Substitutions in a minibinder against a Massilia DUF3304 protein

The starting design is a 63-residue minibinder that meets its target through three β-strands and the loops around them. The target is a DUF3304 domain-containing protein from an unclassified Massilia, and the sequence shown may be one domain of it.

Target: MKMRKKLFQERPSRGAFIAAMVISSCVSASTMQRHHINEGRYISLGLIGYNYTNREIESYTVDGAGGGYIRLSSPSSGGSGTACCVRILRNATVPMQVHIRWQAGGCVYLIKDDYTDATDEVVHYFYKERLVPLEDLASGGPEYLETHFYPSGEVKAMLTSAISRPKLQLLKSRLDDSRFPRCKNDVKPE

Starting design: MFELLFKIASRPGYTVEIGPNADDYDDDDDDEDNKWIYIRDPNGDEVGVFTIKGEPLGYEDLQ

Predicted complex (target, then binder):
């Protein structure tokens, strides 16, 4: 028996016309949204620092908002509490960045105490600044801006809806090297 | 000594680098004795830090 396909011909050209007409009507919506791309929405976030380095971080800022002191991380904490607040323009269509300034190092130098004439140790802090990409990991309402300081000197920043567990588990031997080195010639750097 | 380093680093797309620690004040001492081994995952995230002798300083939760 010959193929019956030739008799009824599966060329329903009417269906193709309907589908083509539907496709051409979707242009207007994308134009309307262009005006609000850069508006975004300002959000207020708690700052949380995570110190995976071998030394304390005296202070840091995120877009000028102070995050405070970060101790060495532990299994359950990045080393800081929550500092309020930083304001961030959350934008889904433009990559976000934050300006981070932090105490990245230090050295110890000696001074003479004016009152006792004794020699005292003073820490001189070195600061670094970096524009850091801000990853949006918040699935719902963002609550925190997390700043993670890594042993290599890398800094990562992310939005979260809940406080993250520390990313690195740091061992006891790291704590043995937590002190700042001596400044050159035991004098204050210029 | 290097067993944990290999366990972390031998996974596909992981990289190993040698570099200075975050303490960048002293250019003389840091250059000579303060090198560490860094392990990154395929996304470039730092997931392990070891001394040059393979002693672990810190690593991601493997559990």

In an acidic binder loop, D23 forms a salt bridge with target R55, and Y25 lies against target C107, F126, C183 and K184. From the binder's second and third strands, W36, Y38, E46 and V49 gather around target Y150, P151 and S152, while R40 and D45 pair with target E154 and K156, respectively. In the fourth strand, L57 and Y59 make backbone hydrogen bonds to target L171 and Q169. Just beyond it, binder D61 reaches target R165.

All structures and effects here come from computational prediction, not measurement. Each mutant is built on and compared with the baseline, the best design up to that point.

1. The substitution R40→Y impairs predicted binding. In the baseline, this second-strand arginine forms a salt bridge with target E154, whereas the mutant cannot be placed on the target with confidence. Tyrosine has no positive charge to offer the carboxylate, so loss of the ion pair is a likely cause. R40 stays.

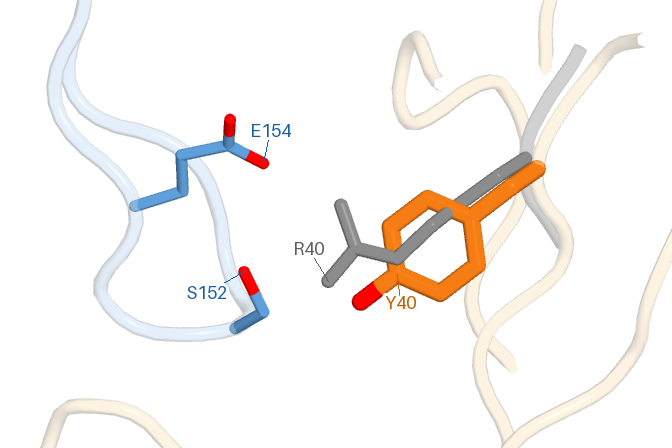
R40→Y beside target S152 and E154, with the old side chain in gray, the new one in orange and target residues in blue. Each close-up shows one of several predicted models, with close polar atoms joined by dashes; the text counts only contacts that most of the models share.

2. Predicted affinity after Y25→D/N43→D stands below that of the baseline. The Y25 ring had covered the target patch around C107 and F126, and the residue also hydrogen-bonded to the backbone of target K184. N43, in another binder loop, had no consistent contact. The mutant yields no reliable arrangement of the two chains. Losing the ring is the more obvious suspect, but the pair cannot be separated here, and neither is kept.

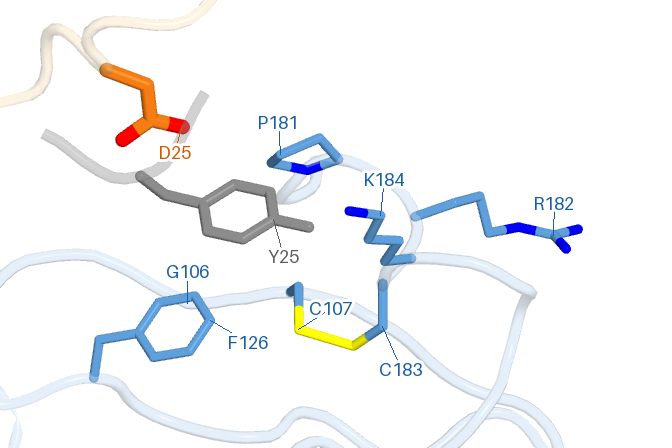
Y25→D with target C107, F126 and the stretch from P181 to K184.

3. The Y38→A/E46→D mutant reduces modelled binding. Y38 had rested on target P151 and S152, while E46 lay against target Y150 and hydrogen-bonded to S152. Both replacements are shorter, and the mutant's position on the target is uncertain. They may withdraw too much surface from one small site, although the share of each is unknown. The baseline is unchanged.

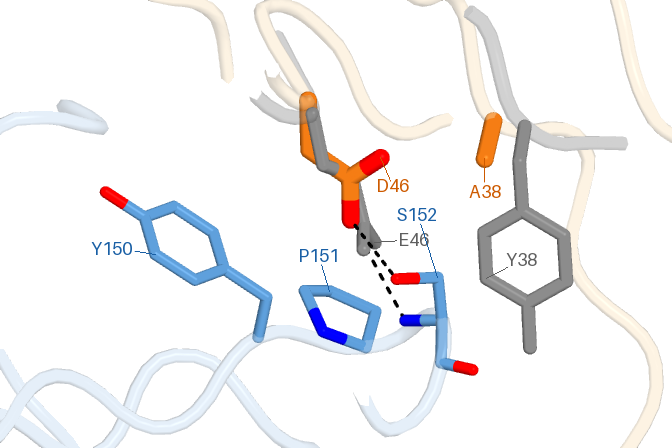
Y38→A/E46→D around target Y150, P151 and S152.

4. With D61→T, the design is predicted to bind about as tightly as the baseline. The aspartate's salt bridge with target R165 disappears, and the threonine only grazes target Q169. This suggests that the ion pair contributes little, as is common near a chain end, where water competes for the charges. D61 is retained.

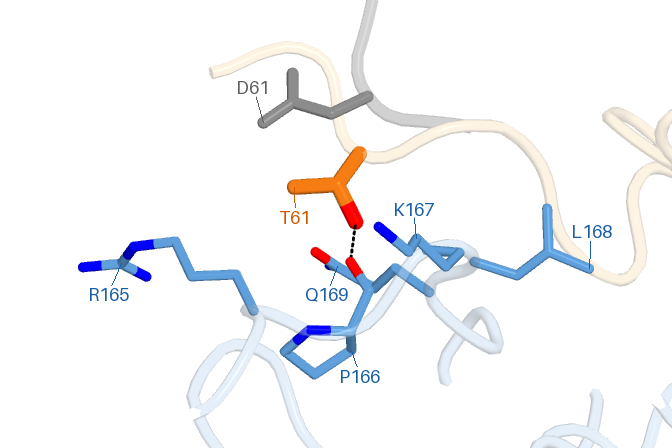
D61→T alongside target residues R165 to Q169.

5. If D27→N is made, predicted binding goes up. Neither side chain at this loop position holds a lasting contact with the target, and elsewhere the bridge from binder D61 to target R165 is lost. The contacts do not explain the gain. One possibility is that removing a charge eases repulsion within the binder's run of aspartates. This mutant becomes the baseline.

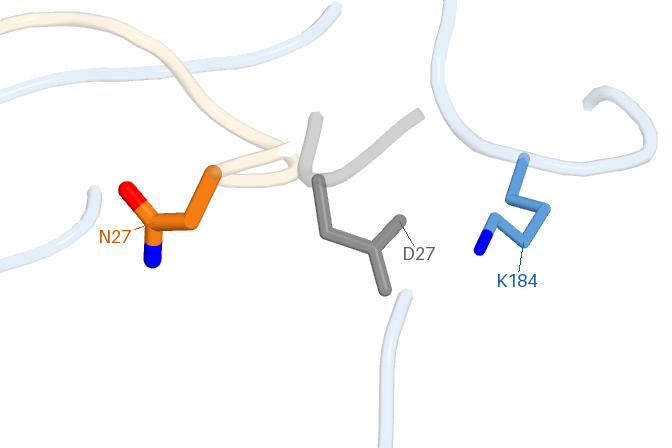
D27→N near target K184.

6. The G58→A form grips the target more tightly in the model. Glycine, in the middle of the fourth strand, only brushed target Q169 and L170, whereas the alanine methyl group sits against target L168. Binder E46 gains contacts with target S152, including a hydrogen bond to its backbone. Binder Y59 shifts its side-chain contact from target L171 to Q169, and Y38 loses a hydrogen bond to the backbone of target P151. Alanine probably helps by adding nonpolar contact and restraining a flexible strand. It is carried forward.

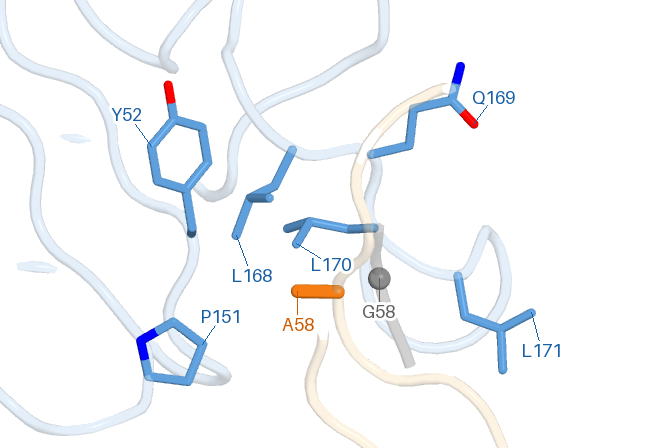
G58→A with target Y52, P151 and residues L168 to L171.

7. The substitution E60→N weakens predicted binding. Just past the fourth strand, both side chains make only glancing contact with target K167 and L168. Farther away, binder D24 loses the contact and salt bridge that it makes with target K128 in the baseline. The glutamate may offer a loose attraction to K167, but the local contacts give no clear explanation. E60 stays.

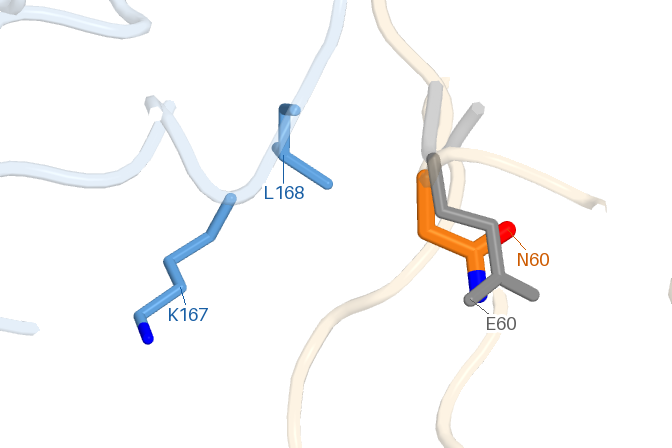
E60→N beside target K167 and L168.

8. Computed affinity after Y38→F/V49→L stands far below that of the baseline. F38 still meets target P151 and S152, and L49 still meets P151, yet the binder shifts on the target and its D24 no longer rests against target K128. One substitution removes a hydroxyl and the other adds bulk. Either could disturb the fit around the proline, which shows how a site can keep its contact partners and still fit less well. Both are discarded.

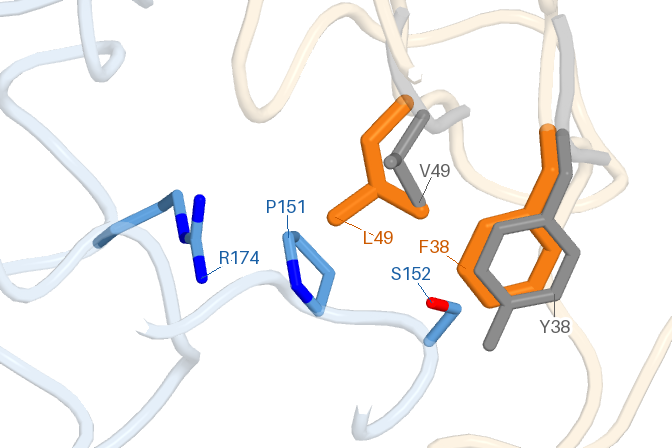
Y38→F/V49→L with target P151, S152 and R174.

9. On its own, Y25→D sharply reduces predicted binding. The tyrosine had lain across target C107, F126 and C183 and hydrogen-bonded to the K184 backbone. Aspartate finds no stable partner, and neighbouring binder D24 loses its hold on target K128. The likely reason is that the short side chain gives up this loop's nonpolar anchor without supplying any other interaction. The baseline keeps Y25.

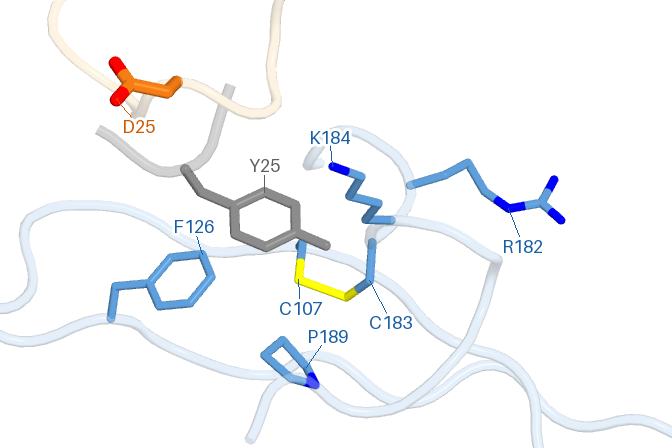
Y25→D among target C107, F126, R182, C183, K184 and P189.

10. With Y59→S, the design is expected to bind far more loosely than the baseline. Y59 engages target Q169 through both a backbone hydrogen bond and side-chain contact. With serine, no dependable binding geometry emerges. Serine could in principle make the same backbone bond, so the result suggests that the large ring helps to seat this strand. Y59 stays.

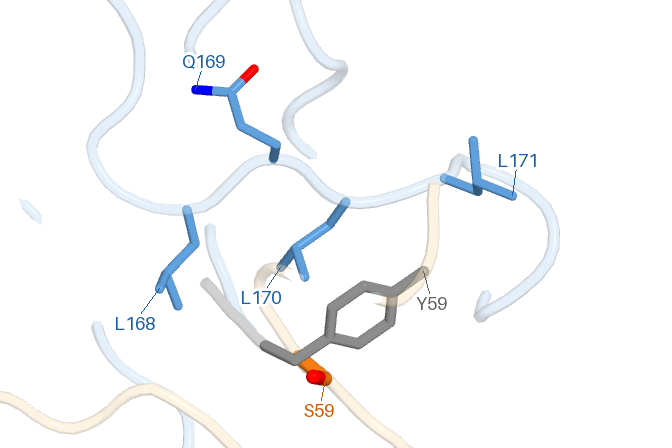
Y59→S alongside target residues L168 to L171.

11. If D24→E/D26→Y is made, modelled binding rises. E24 preserves the salt bridge with target K128, though it lies less closely against the lysine than D24 did. D26 had touched target P181, and Y26 keeps that contact while extending to target C107. The added aromatic surface is a plausible source of the gain, but neither substitution is tested alone. Both enter the baseline.

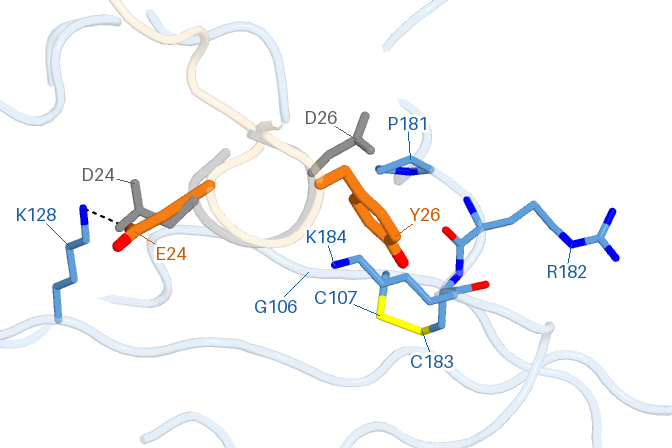
D24→E/D26→Y with target C107, K128, P181 and their neighbours.

12. The D23→Q/E46→D form is predicted to grip the target much less tightly. Q23 gives up the salt bridge with target R55 and the contact with P181, turning instead to target T53, N54 and P151. D46 keeps a hydrogen bond to target S152, but loses the bond to its backbone and the close fit against it. Binder E24 switches from target K128 to R55, and Y26 leaves target P181. Binder R40 loses its bridge to target E154, which now has binder D45 nearby as a further like charge. The network of charges thus appears disrupted at both sites, and neither substitution is kept.

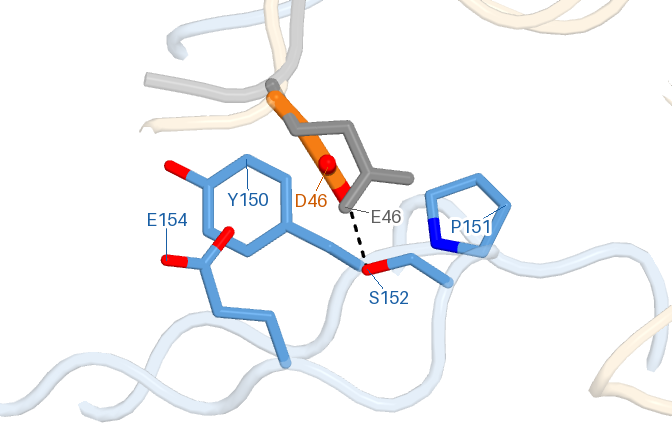
E46→D with target Y150, P151, S152 and E154.

13. The substitution Y25→E improves predicted binding. The tyrosine, by now lying against target C107, F126 and P189, gives way to a glutamate that takes over the salt bridge with target K128 from binder E24. Binder Y26 leaves target P181 and gains contact with A104, while N27 takes up P181. The contrast with aspartate in mutant 9 has two possible causes. Glutamate reaches one methylene farther, and the loop now has Y26 to provide an aromatic anchor. E25 joins the baseline.

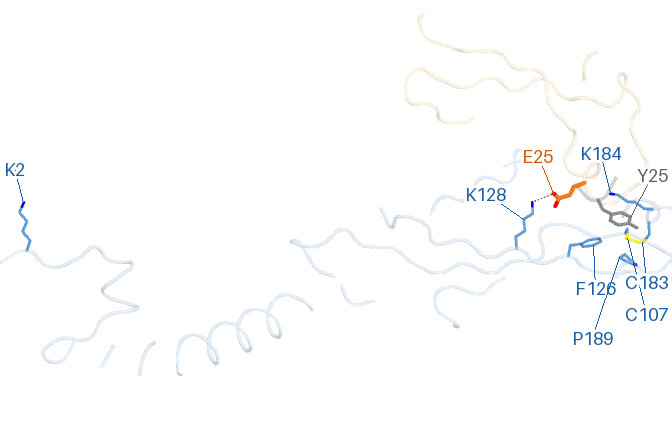
Y25→E with target C107, F126, K128, C183, K184 and P189.

14. Predicted affinity after Y59→L stands below that of the baseline. Leucine keeps the backbone hydrogen bond to target Q169 but loses the side-chain contact. Binder Y26 also slips from target A104, and the return of the bridge from D61 to target R165 does not compensate. Together with the serine result, this suggests that a flat ring suits the glutamine better than a small or branched side chain does. Y59 is retained.

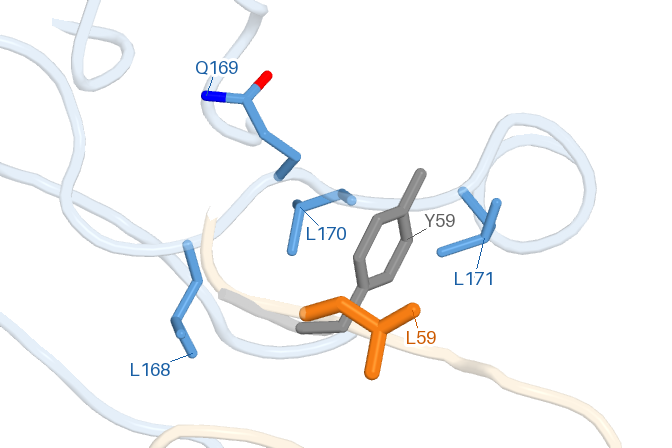
Y59→L alongside target residues L168 to L171.

15. The D23→I mutant greatly reduces computed binding. Isoleucine still touches target R55, but cannot form the salt bridge and loses the contact with target P181. Along the loop, Y26 moves from target A104 and G105 to C107, and N27 also leaves P181. Both mutants that neutralize position 23 fare much worse, so its ion pair probably positions the whole loop. D23 stays.

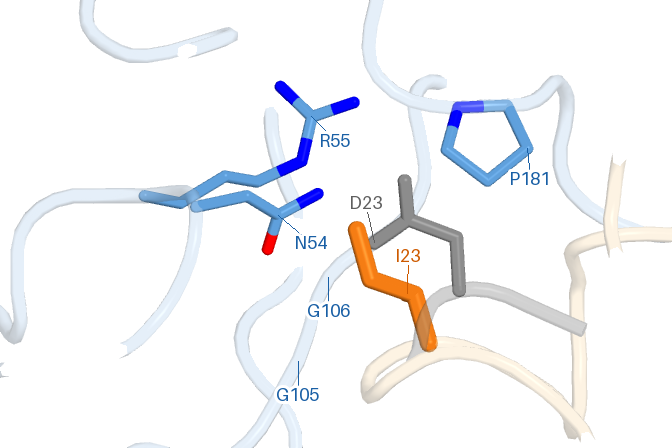
D23→I with target N54, R55, G105, G106 and P181.

The best design is mutant 13, which carries D24→E/Y25→E/D26→Y/D27→N/G58→A. It is predicted to bind far better than the starting design, and its interface is modelled with confidence.

Final design: MFELLFKIASRPGYTVEIGPNADEEYNDDDDEDNKWIYIRDPNGDEVGVFTIKGEPLAYEDLQ

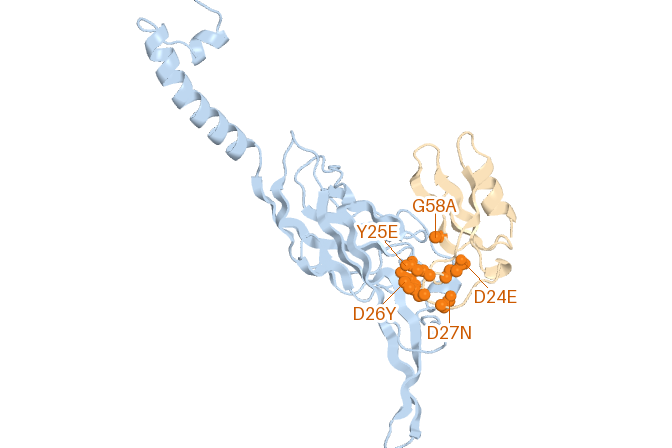
The final complex, with the target in pale blue, the binder in pale orange and side chains that differ from the start as orange spheres.

For this target, the predictions favor a binder loop that combines placed negative charges with an aromatic anchor. D23 pairs with target R55, E25 pairs with target K128, and Y26 covers target A104, G105 and F126. Neutral N27 lies against target P181, and D28 meets target K184 and N185. Neutral residues at 23 are disfavored, as is aspartate at 25 in a loop with no other ring.

In the middle of the interface, the predictions favor retaining W36, Y38, E46 and V49 around target Y150 to S152, although the last three are varied only in double mutants and W36 is untested. Position 40 prefers a positive charge facing target E154, and the untested D45 pairs with target K156.

Along the fourth strand, the favored design has backbone hydrogen bonds from binder L57 and Y59 to target L171 and Q169. It places alanine at 58 against target L168 and tyrosine, rather than serine or leucine, at 59. Glutamate is preferred to asparagine at 60, while the bridge from D61 to target R165 appears dispensable.